Questions and answers on a minibinder for the DjlA N-terminal domain

The target is the co-chaperone DjlA N-terminal domain-containing protein from Sorangium, and the binder is a small helical protein.

Target sequence: MTDETQLSFPHLEISKLEAMVEIMFLAAYADGSVNEAERDELAGHVAAMSVGRIGADVVETLIAIIERSVREEGRRGRFAALRARLPDVRMREAAIELAVRLVAADGVIHESEHALLVEAAEALEVPIAFKGRVAPGSAR

Starting binder sequence: SISDEEFEKLMKVAEAIVELFIAWRKYRKALESGGVSEERIKELREEVKEKLRDLFEVLEEQQ

No binding was measured here: the structures and the outcomes alike are computed by a structure prediction model.

What happens when V18, in the middle of the binder's first helix, becomes leucine (V18L) and R45, on the second helix, becomes histidine (R45H)? The variant comes out ahead in the prediction, so both substitutions enter the template. V18 touches target residues M24, L98 and R101; L18 keeps M24 and R101 and trades L98 for L102. R45 makes almost no contact, whereas H45 hydrogen-bonds to the target's own H45 and packs against it. Leucine's extra bulk may fill this greasy site better, but the two changes arrive together and can't be credited separately.

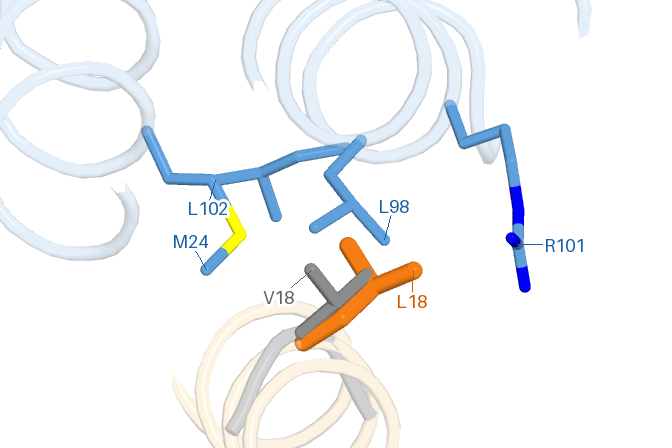
Close-up of V18L, with the old side chain in gray, the new one in orange and target residues M24, L98, R101 and L102 in blue. Throughout, dashed lines are the polar contacts of just the one model drawn; only those that persist from model to model count as bonds in the text.

Would a larger ring at the same spot, L18F, do more, combined with Q62M near the end of the second helix? This pair is predicted to diminish binding severely, and the template stays as it was. F18 still reaches the target's M24 and L102 but loses R101. At the other site, Q62 rests on the target's F9, while M62 has only slight contact with P10. A stiff, flat ring may suit this site less well than flexible leucine, though the share owed to Q62M is unknown.

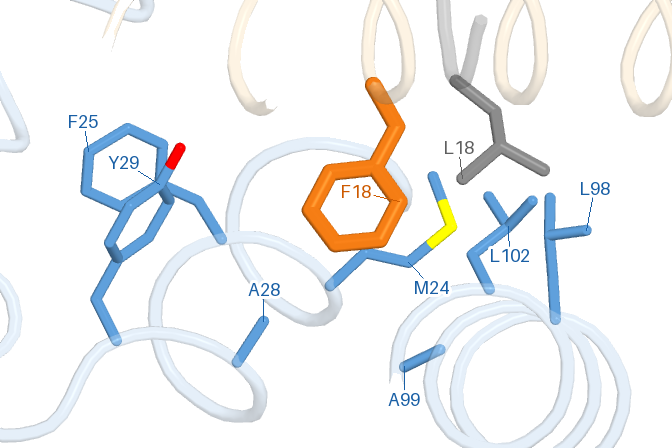
Close-up of L18F with target residues M24, F25, A28, Y29, L98, A99 and L102.

What if asparagine replaces two larger residues, R28 late in the first helix (R28N) and F56 in the second (F56N)? The prediction shows essentially no change, and neither substitution is kept. On paper much is given up. R28 forms salt bridges with the target's E38 and E41, and F56 lies against M49, S50, R53 and V59; both asparagines are left with only faint contacts. The contacts don't explain why so much loss costs so little.

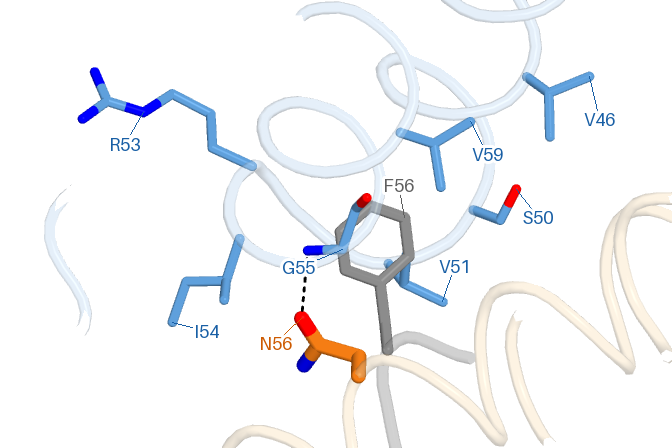
Close-up of F56N with target residues V46, S50, V51, R53, I54, G55 and V59.

How does the complex respond when E6, near the start of the first helix, is shortened to aspartate (E6D) and F21, at the helix's center, is trimmed to valine (F21V)? Its predicted binding holds about level, so the template keeps E6 and F21. D6 remains an acid close to the target's acidic E13, so that mild repulsion persists. F21 touches V21, M24, F25, L62 and L102 on the target, and V21 of the binder keeps only F25 and L102. Valine is still greasy, which may be enough here.

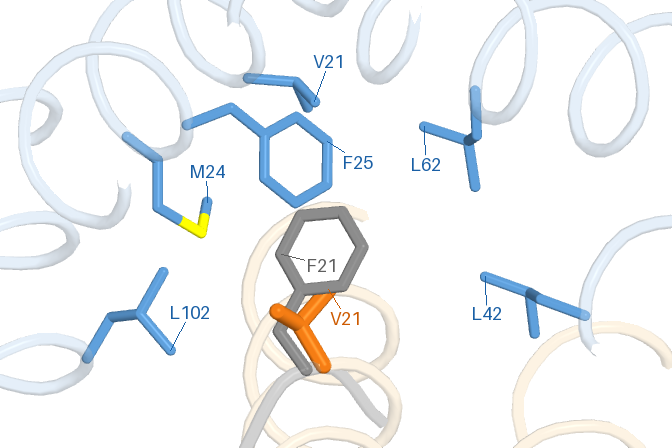
Close-up of F21V with target residues V21, M24, F25, L42, L62 and L102.

What follows from changing I2, in the loop before the first helix, to methionine (I2M) and E15, within that helix, to proline (E15P)? The variant is predicted to destabilize the complex, and the template is unchanged. M2 actually gains: it adds the target's K16 to its contacts with D88 and M91, and its backbone hydrogen-bonds to both D88 and R90. P15, by contrast, loses E15's salt bridge with the target's R101 and touches nothing steadily. Proline also tends to disrupt helices, a likely reason for the loss.

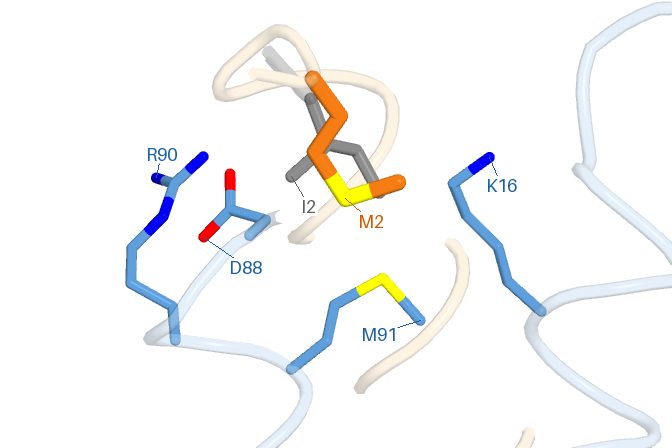
Close-up of I2M with target residues K16, D88, R90 and M91.

Can a charge stand in for a greasy side chain at L10, in the first half of helix one (L10R), while L55 on the second helix becomes isoleucine (L55I)? The prediction puts this variant level with the template, which therefore stays. L10 packs on the target's L17, M20 and M91. R10 keeps M91, adds E13 and K16, and forms a salt bridge with E13. Residue 55 makes little contact in either form. The new attraction between opposite charges may offset the lost greasy contact.

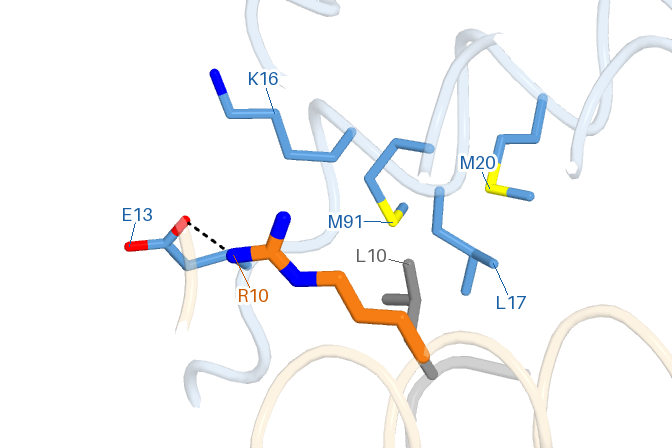
Close-up of L10R with target residues E13, K16, L17, M20 and M91.

If valine is tolerated at position 21, what about the much larger tryptophan (F21W), paired with V13A one stretch earlier in the same helix? Here the predicted loss is large, and neither substitution is carried forward. W21 gives up the target's V21, M24 and L62 and reaches Y29, L42 and I66 instead, while keeping F25 and L102. A13 still touches the target's L17. Elsewhere, the binder's Y27 loses its hydrogen bond to E41 and R28 its salt bridge with E38. Tryptophan may simply be too big here, though V13A could contribute.

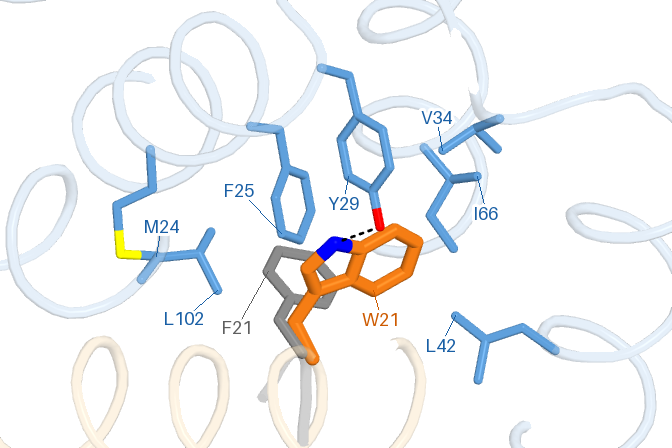
Close-up of F21W with target residues M24, F25, Y29, V34, L42, I66 and L102.

What is the effect of lengthening an acid at the start of the first helix, D4E, and of swapping the acid at position 15 for an aromatic, E15Y? Predicted binding barely moves, and the template keeps both acids. E4 holds the same salt bridge with the target's R90 that D4 makes. Y15 loses E15's salt bridge with the target's R101 but packs on R101 and L98 instead. One kind of contact may be standing in for the other.

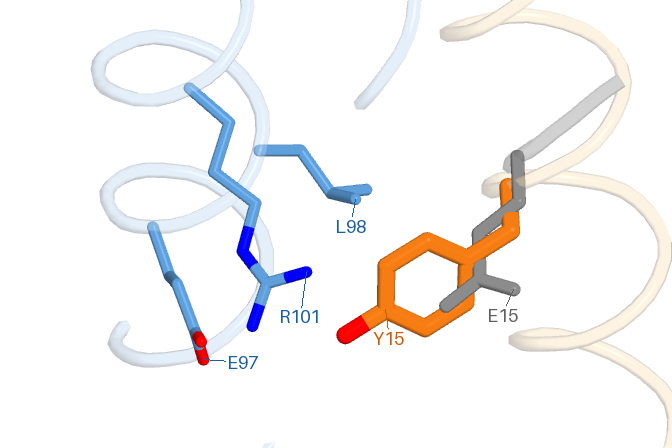
Close-up of E15Y with target residues E97, L98 and R101.

Does the binder need the full tryptophan at W24, in the second half of the first helix, or will phenylalanine do (W24F), when R53 on the other helix also becomes glutamine (R53Q)? This combination comes out behind in the prediction, so the template retains W24 and R53. W24 hydrogen-bonds to the target's E38 and packs on E38, E41 and L42; F24 keeps only L42. Q53 does gain a hydrogen bond to the target's R53. Phenylalanine is smaller and cannot hydrogen-bond through its side chain, which may account for part of the loss.

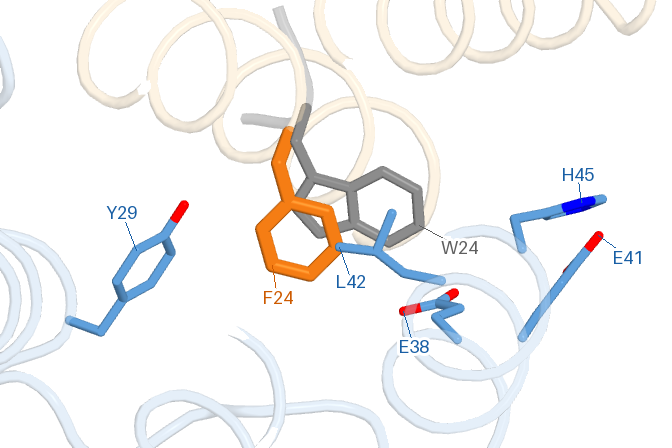
Close-up of W24F, from the variant that also carries R53Q, with target residues Y29, E38, E41, L42 and H45.

Do extra contacts help when I17, in the middle of helix one, becomes methionine (I17M) and L59, near the end of helix two, becomes tyrosine (L59Y)? They bring no clear predicted gain, and the template stands. M17 touches the target's L17 as well as V21. Y59 goes from V58 alone to L12, I14, G55, D57 and V58, with a hydrogen bond to D57. Meanwhile L10 loses M91. The contacts alone would suggest an improvement, and they don't explain its absence.

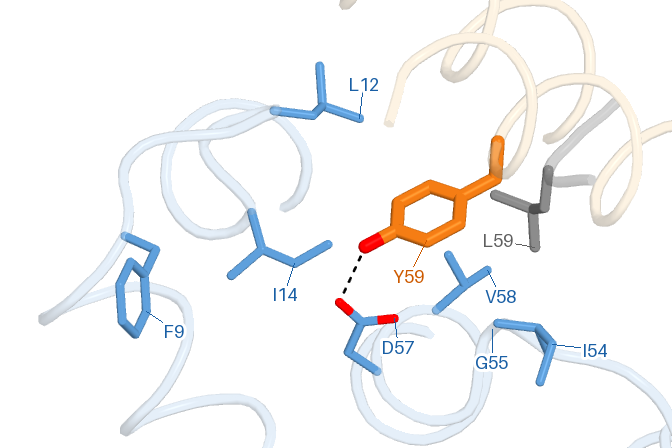
Close-up of L59Y with target residues F9, L12, I14, I54, G55, D57 and V58.

What if charge is introduced on both helices, with Y27E facing the target's acidic E41 and L52R facing its H45? The outcome is again about even, so neither charge is adopted. Y27 hydrogen-bonds to E41, while E27 sets a like charge near it. L52 packs on the target's H45, V46 and M49; R52 keeps H45 and M49, swaps V46 for A48, and adds a hydrogen bond to H45. Arginine's long side chain may make up for the lost leucine, but the pair can't be separated.

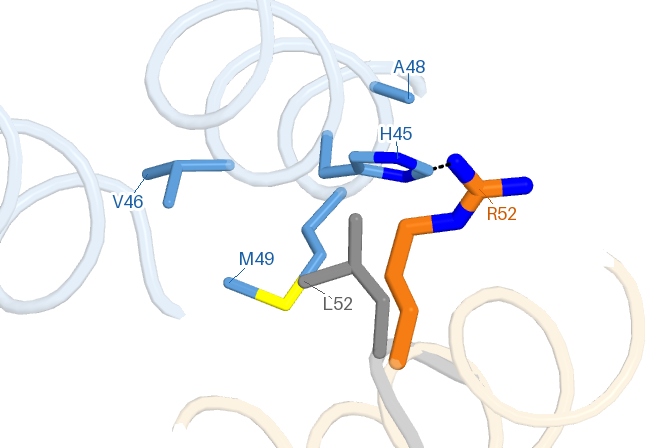
Close-up of L52R with target residues H45, V46, A48 and M49.

Does it matter if A14, inside the first helix, loses its side chain (A14G) while L31, near that helix's end, becomes lysine (L31K)? Not noticeably: the variant is predicted to bind about as well as the template, which is kept. Both A14 and G14 make only slight contact with the target's L17, M24 and L98. L31 has no steady partner, and K31 comes only loosely near E38. With so little touching the target at either site, a small effect is unsurprising.

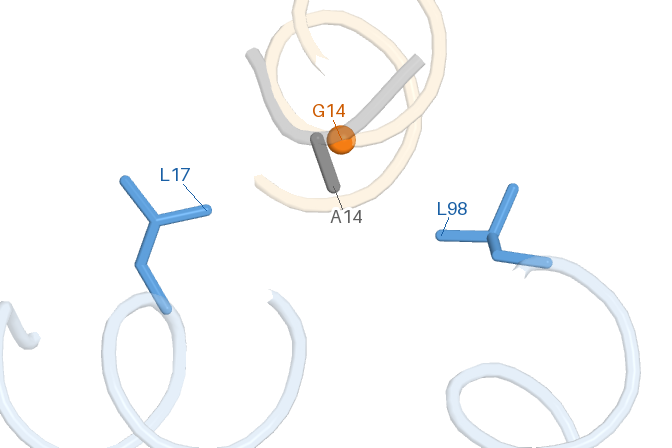
Close-up of A14G with target residues L17 and L98.

Since the target's E38 and E41 are acidic, would a lysine suit position 24 (W24K), made together with A14Q? It is predicted to diminish binding heavily, and the template keeps its tryptophan and alanine. K24 packs on E41 but loses L42, along with both the contact and the hydrogen bond to E38. Q14 touches the target no more than A14 does. The whole binder also settles into a somewhat different position. Losing a broad aromatic surface is a plausible cause, and the positive charge doesn't appear to replace it.

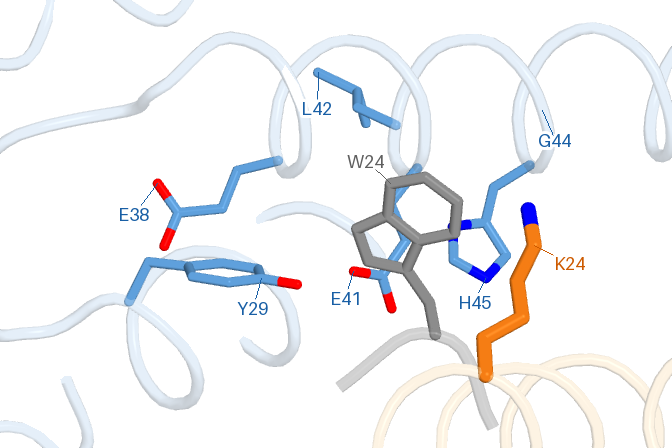
Close-up of W24K with target residues Y29, E38, E41, L42, G44 and H45.

How much rests on Y27, late in the first helix, if it becomes isoleucine (Y27I) while L55 becomes threonine (L55T)? Little, by this prediction: the result is about the same, and neither substitution is retained. Y27's hydrogen bond to the target's E41 disappears, and I27 finds no steady partner. L55 lies only loosely against the target's L62, and T55 loses even that. W24 gains a hydrogen bond to the target's Y29, which may help to compensate.

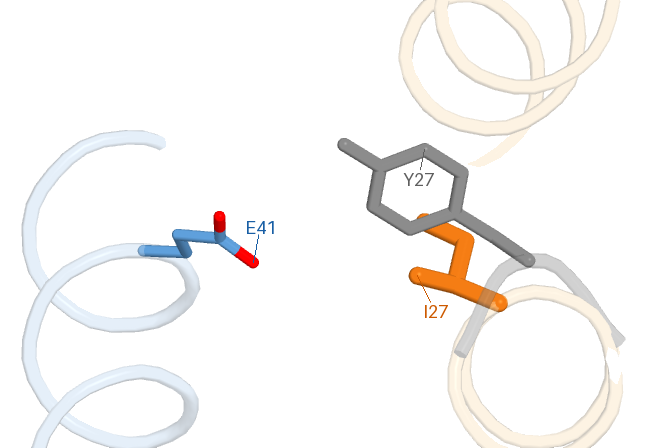
Close-up of Y27I with target residue E41.

Could an acid at position 18 pair with the target's R101 (L18E), alongside a phenylalanine at position 62 (Q62F)? The pairing forms, yet the variant shows a predicted loss, and L18 and Q62 remain in the template. E18 makes a salt bridge with R101, its side chain hydrogen-bonds to the backbone of L102, and it packs on M24, L98 and R101. F62 has weaker contact with the target's F9 than Q62 does. Placing a charge beside greasy M24 and L98 may cost more than the pairing returns, though Q62F could share the blame.

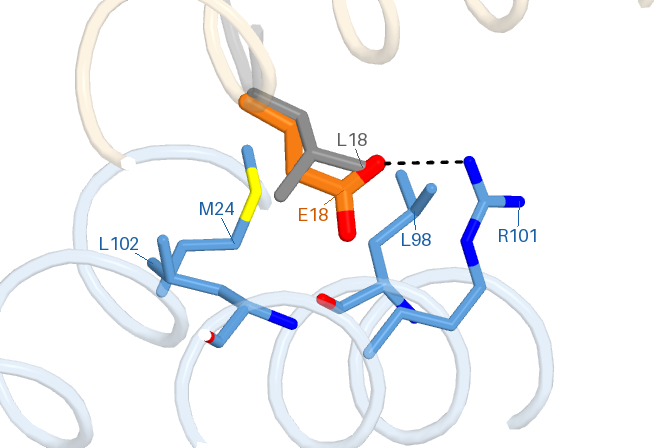
Close-up of L18E with target residues M24, L98, R101 and L102.

What does W24F do when its partner is a different substitution, L52V on the second helix? This time the prediction shows no real difference, and the template still holds W24 and L52. F24 again loses the hydrogen bond to the target's E38, but it packs on both E38 and L42. V52 keeps V46 and M49 and drops H45. The binder's L20 and F21 both pick up L42, which may soften the loss. So phenylalanine at 24 isn't reliably harmful; its result varies with the company it keeps.

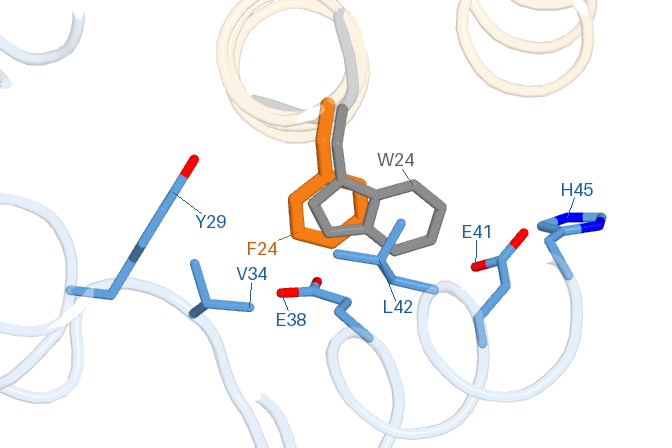
Close-up of W24F, from the variant that also carries L52V, with target residues Y29, V34, E38, E41, L42 and H45.

What if R28, late in helix one, becomes tyrosine (R28Y) and the binder's H45 becomes aspartate (H45D)? The pair is predicted to boost binding, and both substitutions join the template. R28's salt bridges with the target's E38 and E41 are lost, but Y28 still packs on both residues, and its side chain hydrogen-bonds to the backbone of E38. D45 keeps the hydrogen bond to the target's H45, though not the packing. Tyrosine offers both an aromatic surface and a polar group, which may suit this site, but neither change is tested alone.

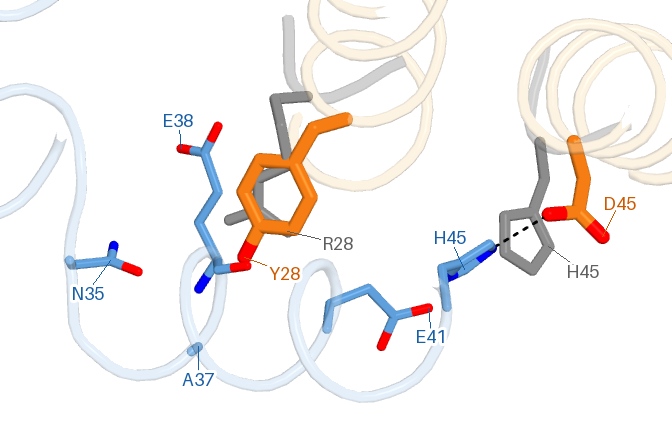
Close-up of R28Y and H45D with target residues N35, A37, E38, E41 and H45.

Which design leads at the end? It is this last variant, which differs from the start by V18L, R28Y and R45D, the last reached by way of histidine. It is predicted to bind better than the starting design.

Final binder sequence: SISDEEFEKLMKVAEAILELFIAWRKYYKALESGGVSEERIKELDEEVKEKLRDLFEVLEEQQ

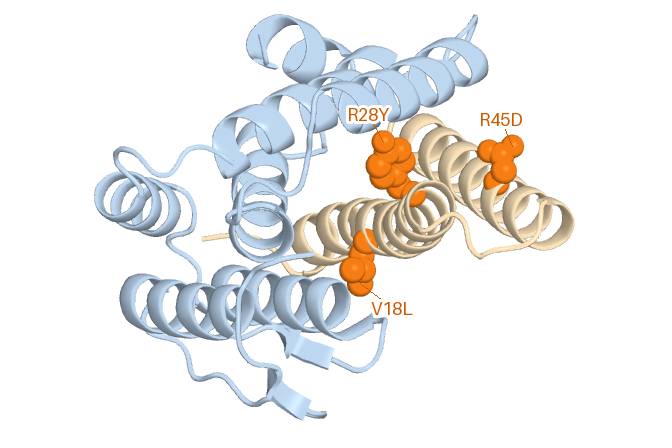
The whole final complex, with the target in pale blue, the binder in pale orange and the side chains that differ from the start as orange spheres.

So what does this target want from a binder? The predictions favor a first helix with a greasy face: F7, L10, M11, V13, I17, L18, F21 and I22 lie along the target's own greasy residues. At 18, leucine is in the leading design, while phenylalanine and glutamate both fall behind, each alongside a change at 62. At 21, valine holds level and tryptophan falls far behind, although V13A accompanies it, so moderate size looks safer.

Near the target's E38, E41 and L42, an aromatic at 24 is favored. Tryptophan is the safest choice, phenylalanine gives mixed results and lysine does badly, though always with a second change present. Tyrosine at 28 and aspartate at 45 are favored as a pair. Around the edge, D4 facing R90, R25 facing E113 and K29 facing D106 match opposite charges; of these only D4 is varied, and glutamate serves there too.

The second helix adds L52, F56 and L59, yet the substitutions tried at these positions leave the prediction about level, as do those at 10, 27 and 55. What to avoid, as far as the predictions go, is proline within the first helix, oversized rings at 18 and 21, and a charge at 18 or 24, even where a partner of opposite charge is near.